Substitutions in a minibinder against a bleomycin resistance protein

The target is a bleomycin resistance protein from Actinomycetota, possibly a single domain of it: MAGLKRVAPIFPVRDLVTALEYYQRLGFTTRQYDGGSYGFASRDGVELHLGVVADHRPELRSSAYLFVDDADELAGEWRSAGVEVHPPQDTDWGQREGAVVDPDGNVLRFGSPLGA

The starting design is an 85-residue minibinder: MSLEELAEAMRRAAKAGDDDELIRLLREFLDSGVSEEEFVREVFKAMAYRKPGKNEDLKWLLLDVYVFPTPKAYEKLKEFVRSAR

Backbone model:
Amino acid sequence: MAGLKRVAPIFPVRDLVTALEYYQRLGFTTRQYDGGSYGFASRDGVELHLGVVADHRPELRSSAYLFVDDADELAGEWRSAGVEVHPPQDTDWGQREGAVVDPDGNVLRFGSPLGA
Amino acid sequence: MSLEELAEAMRRAAKAGDDDELIRLLREFLDSGVSEEEFVREVFKAMAYRKPGKNEDLKWLLLDVYVFPTPKAYEKLKEFVRSAR
Repeated sequence: MAGLKRVAPIFPVRDLVTALEYYQRLGFTTRQYDGGSYGFASRDGVELHLGVVADHRPELRSSAYLFVDDADELAGEWRSAGVEVHPPQDTDWGQREGAVVDPDGNVLRFGSPLGA
Repeated sequence: MSLEELAEAMRRAAKAGDDDELIRLLREFLDSGVSEEEFVREVFKAMAYRKPGKNEDLKWLLLDVYVFPTPKAYEKLKEFVRSAR
């Protein structure tokens, strides 16, 4: 029986360099394929892919949810790096959640358990 | 101003970080009688490439709609926009 290994969301972007710089500010290690149309961002075993698309439009935005150790600490880290962070809030489903939006409108939501 | 012209103007104001203009345009868009769905859709387009302005209350209300578009998020933004007359 075949098994799943990992998942890497693929986010559409307008400009790879700009997108890679944004994810570097979030503390990701980045690299790109030759030709400049596809890139990779990884941190703490989390991997995202970035694909350049022609005729990018707001409706192409994608999102992912990051389960993190401490949403408030991460929000503080990212805010200190100059990133606009939707501040963490308690939810009815047991998570304290925040979000960031990259230059192309892609959303990373992130959350940690309430009381963490 | 037509709905298309309003929507385009909203996108320009959001991209420029012009919160006063964006509030005025959002109010005009609401006053035109658009549905919640149509309003949220145009907020999505305006916010994707937005430059943040100086109005912190507007910023968080727009981000709530963009990130988690619930009826409650819509109602809070609508109330803010109408009260900012």

The binder sits on the target through its third and fourth helices and the loops that follow them. Helix 3 lies against the target's Pro58, Glu59 and Arg61, and the next loop reaches His56 and Glu84. Helix 4 runs along target residues Glu84 to Pro87 and over the strands carrying Ala99, Val101 and Val107. All structures here are models, and every statement about binding comes from a computed assessment of the interface, not from a measurement. Each variant is built on, and compared with, the best design so far, called the template. Substitutions always refer to the binder.

1. R11E reverses a charge in helix 1, where Arg11 has no steady contact with the target. Predicted affinity is essentially unchanged. Glu11 makes no lasting contact either, so the position is probably too remote for its charge to matter. The starting design remains the template.

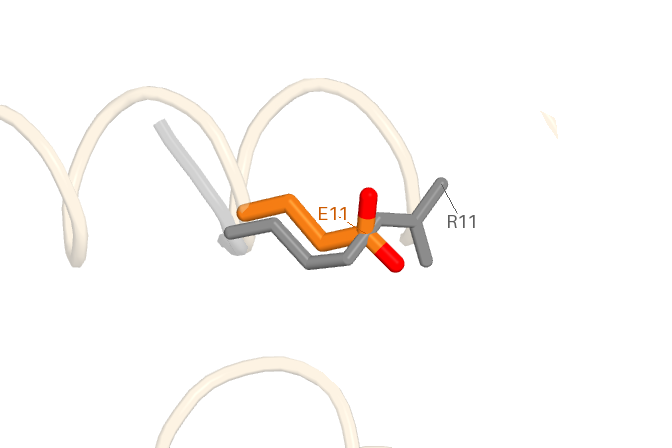
R11E, with no target residue near enough to draw; close-ups show the old side chain in gray, the new one in orange and target residues in blue. Here and below, any dashes link polar atoms that lie close in one sampled model; a bond that most other predictions lack is treated as absent in the text.

2. L63Y and F68L are made together. Leu63, in helix 4, rests on the target's His86, and Phe68, in the following loop, on its Trp93. The modelled interaction stays about as strong. Tyr63 keeps His86 and adds a hydrogen bond to Glu84, while Leu68 leaves Trp93 for Arg109. A gain and a loss may cancel, or neither may matter much. Neither substitution is kept.

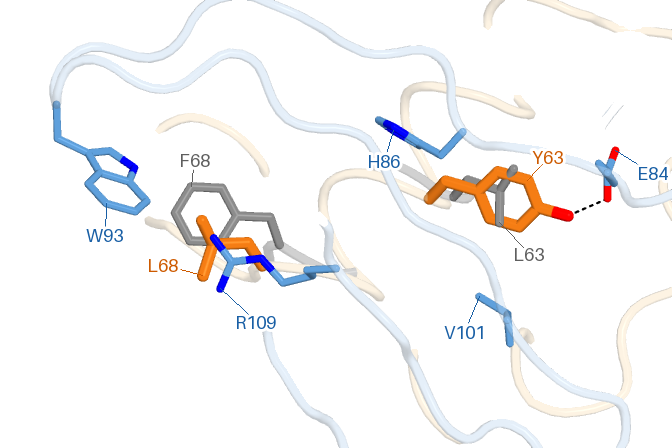
L63Y and F68L with target residues Glu84, His86, Trp93, Val101 and Arg109.

3. W60F and D64N both alter helix 4. Trp60 covers the target's Val85, His86 and Pro87, and Asp64 hydrogen-bonds to His86. Predicted affinity rises. Phe60 lies on His86, Pro87 and Gln89, and Asn64 keeps the hydrogen bond while also packing against His86. Binder Phe68 now meets His86 and Glu97, although Lys59 loses its salt bridge to target Glu84. A closer fit around His86 may explain the gain, which cannot be assigned to either substitution alone. Both enter the template.

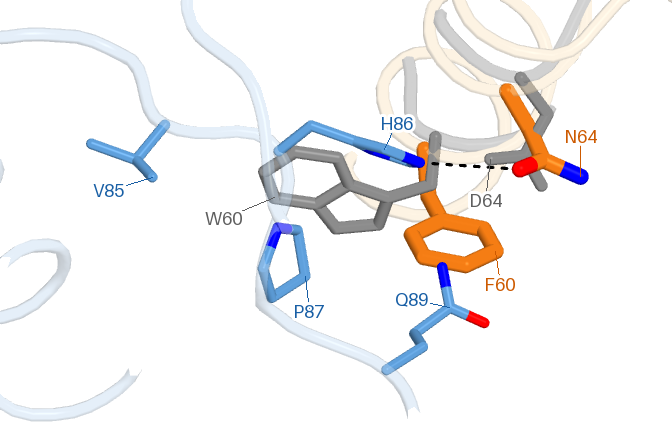
W60F and D64N with target residues Val85, His86, Pro87 and Gln89.

4. Y49F is paired with K59R. Tyr49, in the loop after helix 3, sits among the target's Arg14, His56, Pro58 and Asp104 and hydrogen-bonds to His56; Lys59, in helix 4, leans on Glu84. The predicted effect is strongly negative. The binder can no longer be placed with confidence, so there are no new contacts to read. Phenylalanine lacks the hydroxyl that suits such polar surroundings, but the bulkier Arg59 could also be responsible. The template stands.

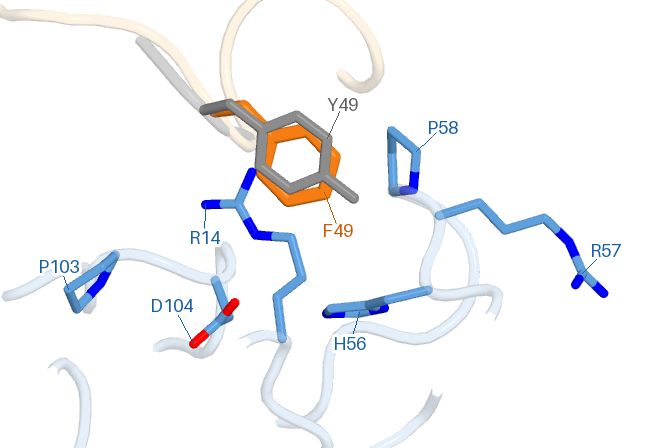
Y49F with target residues Arg14, His56, Pro58 and Asp104.

5. F44L shrinks a helix 3 side chain that packs against the target's Arg61. Predicted affinity hardly moves. Leu44 only grazes Arg61, which suggests that this contact contributes little in the present template. Phe44 stays.

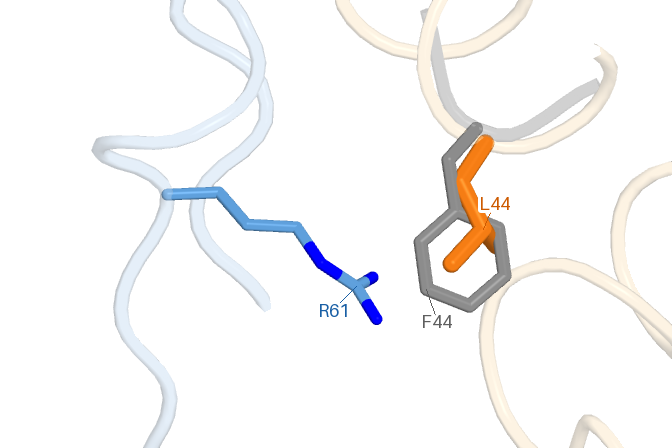
F44L beside target Arg61.

6. F44M removes the same ring from Arg61, and L63W enlarges a side chain lying on the target's Glu84 and His86. The modelled interaction gets weaker. Met44 scarcely reaches Arg61, while Trp63 adds Val85 to its neighbours. Binder Lys59 regains its salt bridge to Glu84, but Arg50 loses its own, Ala48 loses a backbone hydrogen bond to target Gly105, and Asn64 packs less closely on His86. Since leucine was tolerated at position 44, the bulky indole is the likelier cause, though it is not tested alone. Both are discarded.

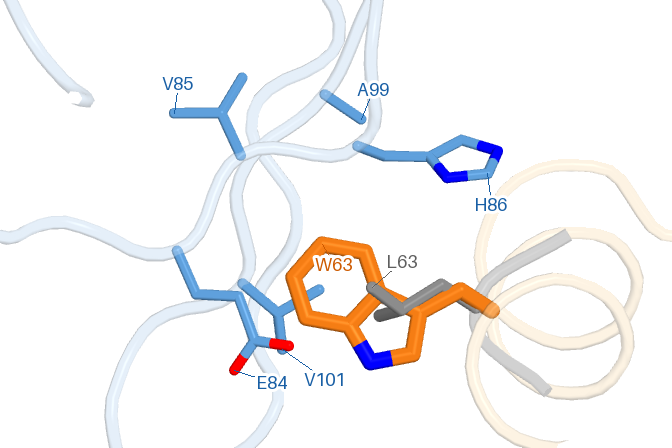
L63W with target residues Glu84, Val85, His86, Ala99 and Val101.

7. K45H replaces a helix 3 lysine that packs on the target's Pro58 and Glu59 and forms a salt bridge with the latter. Predicted affinity is higher. His45 touches the same residues, with a hydrogen bond to Glu59 in place of the salt bridge, and the neighbouring Phe44 now reaches Pro58 and Glu59 too. The compact ring probably lets helix 3 settle more closely, which may be worth more than an exposed charge pair. His45 is carried forward.

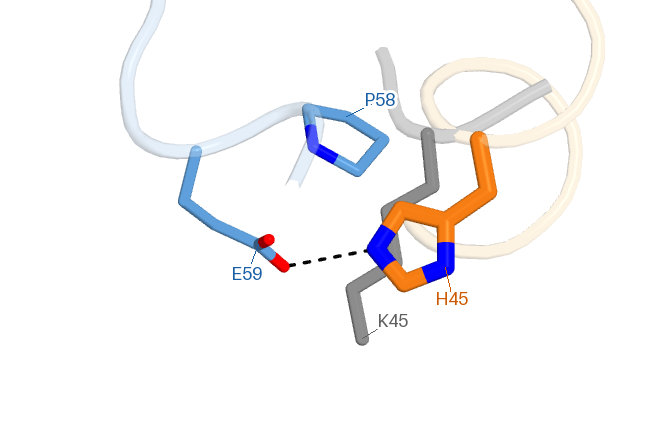
K45H with target residues Pro58 and Glu59.

8. K59R and L63Y are combined in helix 4, where Lys59 touches the target's Glu84 and Leu63 touches Glu84 and His86. Predicted affinity falls sharply. Yet Arg59 forms a salt bridge with Glu84 and Tyr63 extends to Val101; binder Phe68 shifts from His86 to Trp93. The contacts do not readily explain so large a drop. Tyr63 was tolerated in variant 2 and Arg59 also appears in variant 4, so suspicion falls on the arginine, or on crowding between the pair. The template is unchanged.

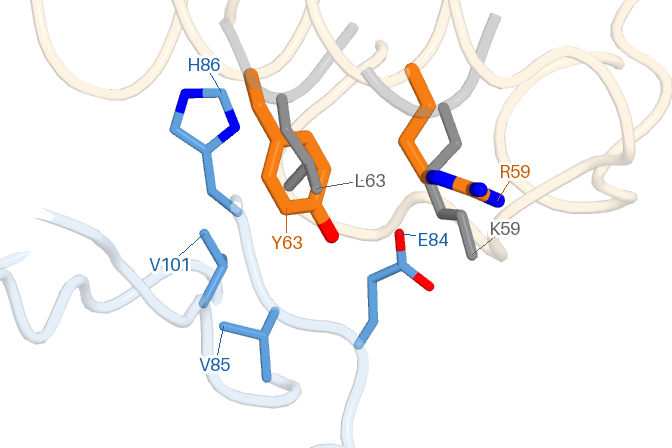
K59R and L63Y with target residues Glu84, Val85, His86 and Val101.

9. F44L is made again, now that Phe44 lies on the target's Pro58 and Glu59 as well as Arg61. This time the predicted effect is negative. Leu44 retains only Arg61. With His45 alongside, the phenyl ring apparently has more to contribute, so a substitution that was neutral in variant 5 now carries a cost. Phe44 is retained.

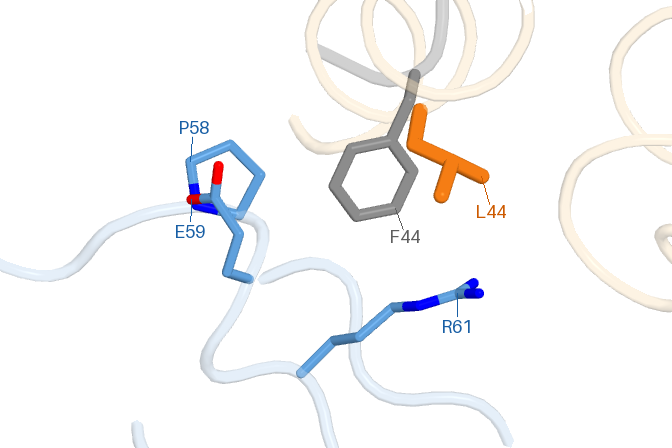
F44L with target residues Pro58, Glu59 and Arg61.

10. F60V puts a small, branched side chain where Phe60 covers the target's His86 and Pro87. The modelled interaction gets much weaker. Val60 reaches only Pro87, and elsewhere binder Phe68 leaves His86 and Phe44 leaves Glu59. Valine is probably too short to cover the histidine, and it is also less suited to a helix. The template keeps Phe60.

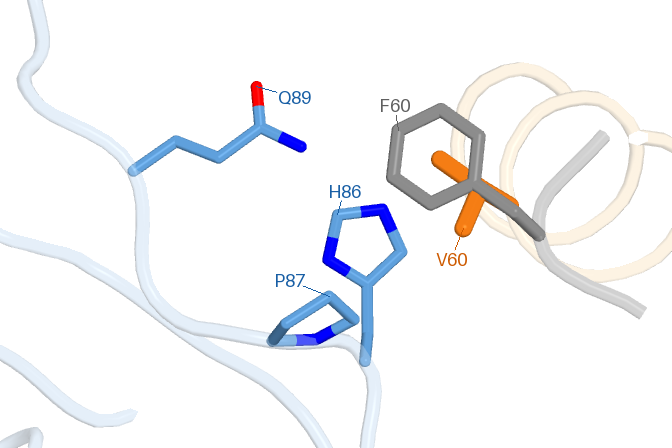
F60V with target residues His86, Pro87 and Gln89.

11. H45N swaps an imidazole for an amide where His45 packs on the target's Pro58 and hydrogen-bonds to Glu59. Predicted affinity is lower. Asn45 makes only glancing contact with either, and binder Phe44 withdraws from both. Polarity alone seems insufficient here; the ring probably supplies the reach and packing surface. His45 stays.

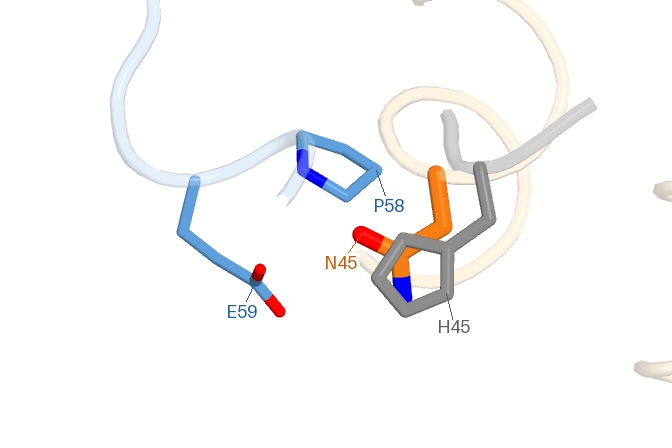
H45N with target residues Pro58 and Glu59.

12. F60W and L63W place tryptophans a helical turn apart, replacing Phe60, on the target's His86 and Pro87, and Leu63, on its Glu84 and His86. The result is a large fall in predicted affinity. Trp63 spreads to Val100 and Val101, but Trp60 touches only Pro87. Trp60 did reach His86 in the starting design, so the indoles may be crowding each other, though their separate effects are unknown. Neither is adopted.

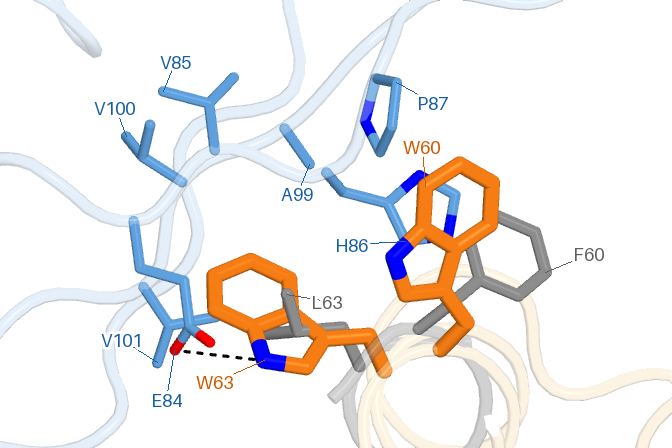
F60W and L63W with target residues Glu84 to Pro87 and Ala99 to Val101.

13. R50Y changes the loop arginine that forms a salt bridge with the target's Glu84. Predicted affinity is much lower. Tyr50 finds no stable partner, binder Pro52 comes off Glu84, and Phe44 loses Pro58 and Glu59. Lys59 takes up a salt bridge with Glu84 and Asn64 gains a hydrogen bond to Gln89, but these do not compensate. Arg50 likely anchors the loop and helps position helix 3, and it remains in the template.

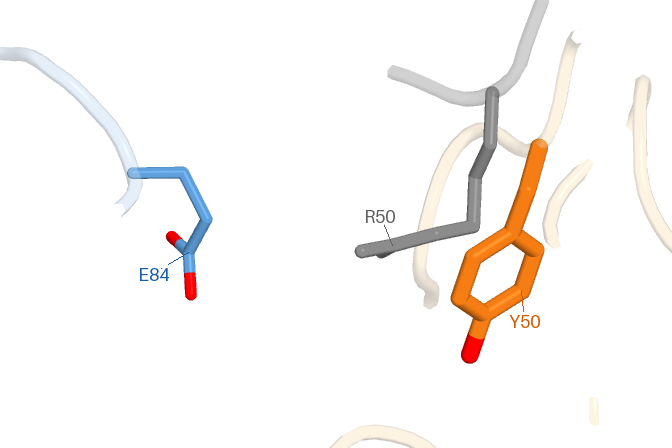
R50Y beside target Glu84.

14. F60L comes with Y66E. Phe60 covers the target's His86 and Pro87. Tyr66, in helix 4, lies among Arg61, Val101, Gly105 and Val107, hydrogen-bonding to Arg61 through its own backbone and also to the backbone of Gly105. The modelled interaction becomes far weaker. Leu60, like valine before it, reaches only Pro87. Glu66 keeps the backbone bond to Arg61 and touches Val101, but loses Gly105 and Val107. A carboxylate is probably a poor match for this largely nonpolar patch, although either substitution could account for the fall. Both are dropped.

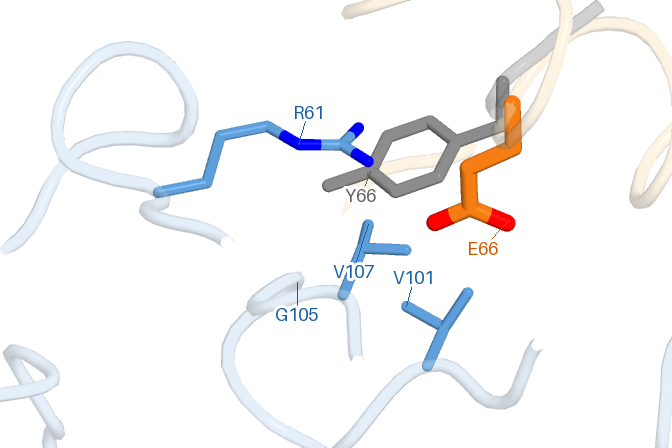
Y66E with target residues Arg61, Val101, Gly105 and Val107.

15. Y49W and Y66Q replace the tyrosine that hydrogen-bonds to the target's His56 and the one that bonds to its Gly105. Predicted affinity falls steeply. The model gives no reliable placement for the binder, so any explanation is tentative. Tryptophan may be too large for the first site and glutamine too slender for the second, and both remove a phenolic hydroxyl. The template keeps its tyrosines.

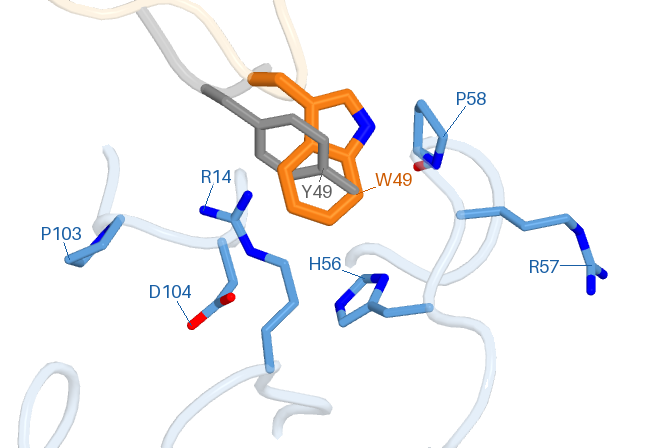
Y49W with target residues Arg14, His56, Pro58 and Asp104.

16. F68Y adds a hydroxyl to Phe68, which lies against the target's His86 and Glu97 from the loop after helix 4. The modelled interaction gets much stronger. Tyr68 hydrogen-bonds to Glu97 and packs on both His86 and Trp93. The phenylalanine tended to alternate between those rings in earlier variants, so the new bond plausibly holds the side chain where it can touch both. Tyr68 is adopted.

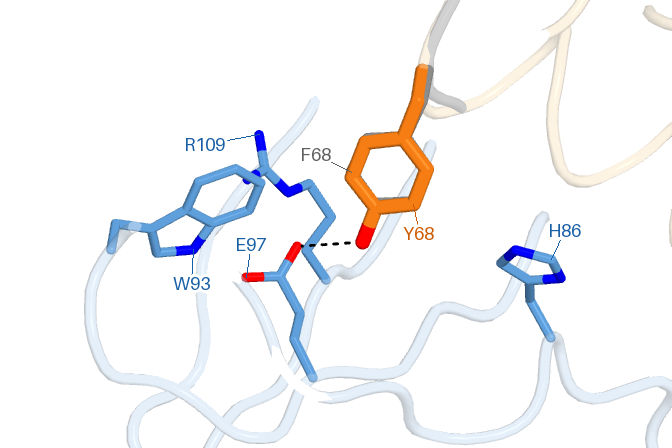
F68Y with target residues His86, Trp93, Glu97 and Arg109.

The best design overall is variant 16, which carries K45H, W60F, D64N and F68Y. Its interface is confidently modelled, and its predicted affinity is much higher than that of the starting design.

Final sequence: MSLEELAEAMRRAAKAGDDDELIRLLREFLDSGVSEEEFVREVFHAMAYRKPGKNEDLKFLLLNVYVYPTPKAYEKLKEFVRSAR

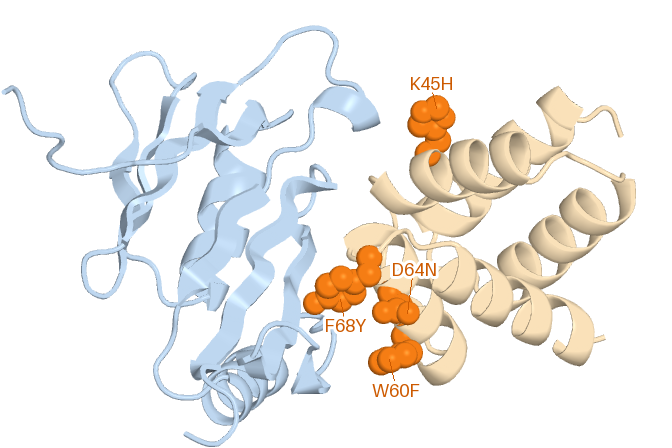
The final complex, with the target in pale blue, the binder in pale orange and the side chains that differ from the start as orange spheres.

For this target, the predictions favor a close fit around His86: phenylalanine at binder position 60, leucine at 63, asparagine at 64 (tested only alongside Phe60), and tyrosine at 68, whose hydroxyl can meet the target's Glu97. Against the target's Pro58 and Glu59 they favor the neighbouring rings of binder Phe44 and His45, and opposite its Glu84, the positive charge of Arg50. Binder Tyr49 and Tyr66 combine packing with hydrogen bonds to the target's His56 and Gly105 and appear worth keeping, although each was changed only in combination. Binder Val67 supplies nonpolar contact with the target's Ala99 and Val107 but was never varied.

The predictions disfavor small aliphatic side chains at position 60, shrinking 44 or 45 once both rings are present, and replacing Arg50 with tyrosine. Every variant containing Arg59 or Trp63 also has lower predicted affinity, though neither was tested alone. Extra bulk or another salt bridge is no guarantee of a predicted gain; the models prefer moderately sized rings that pack closely and, where a partner is available, form a hydrogen bond as well.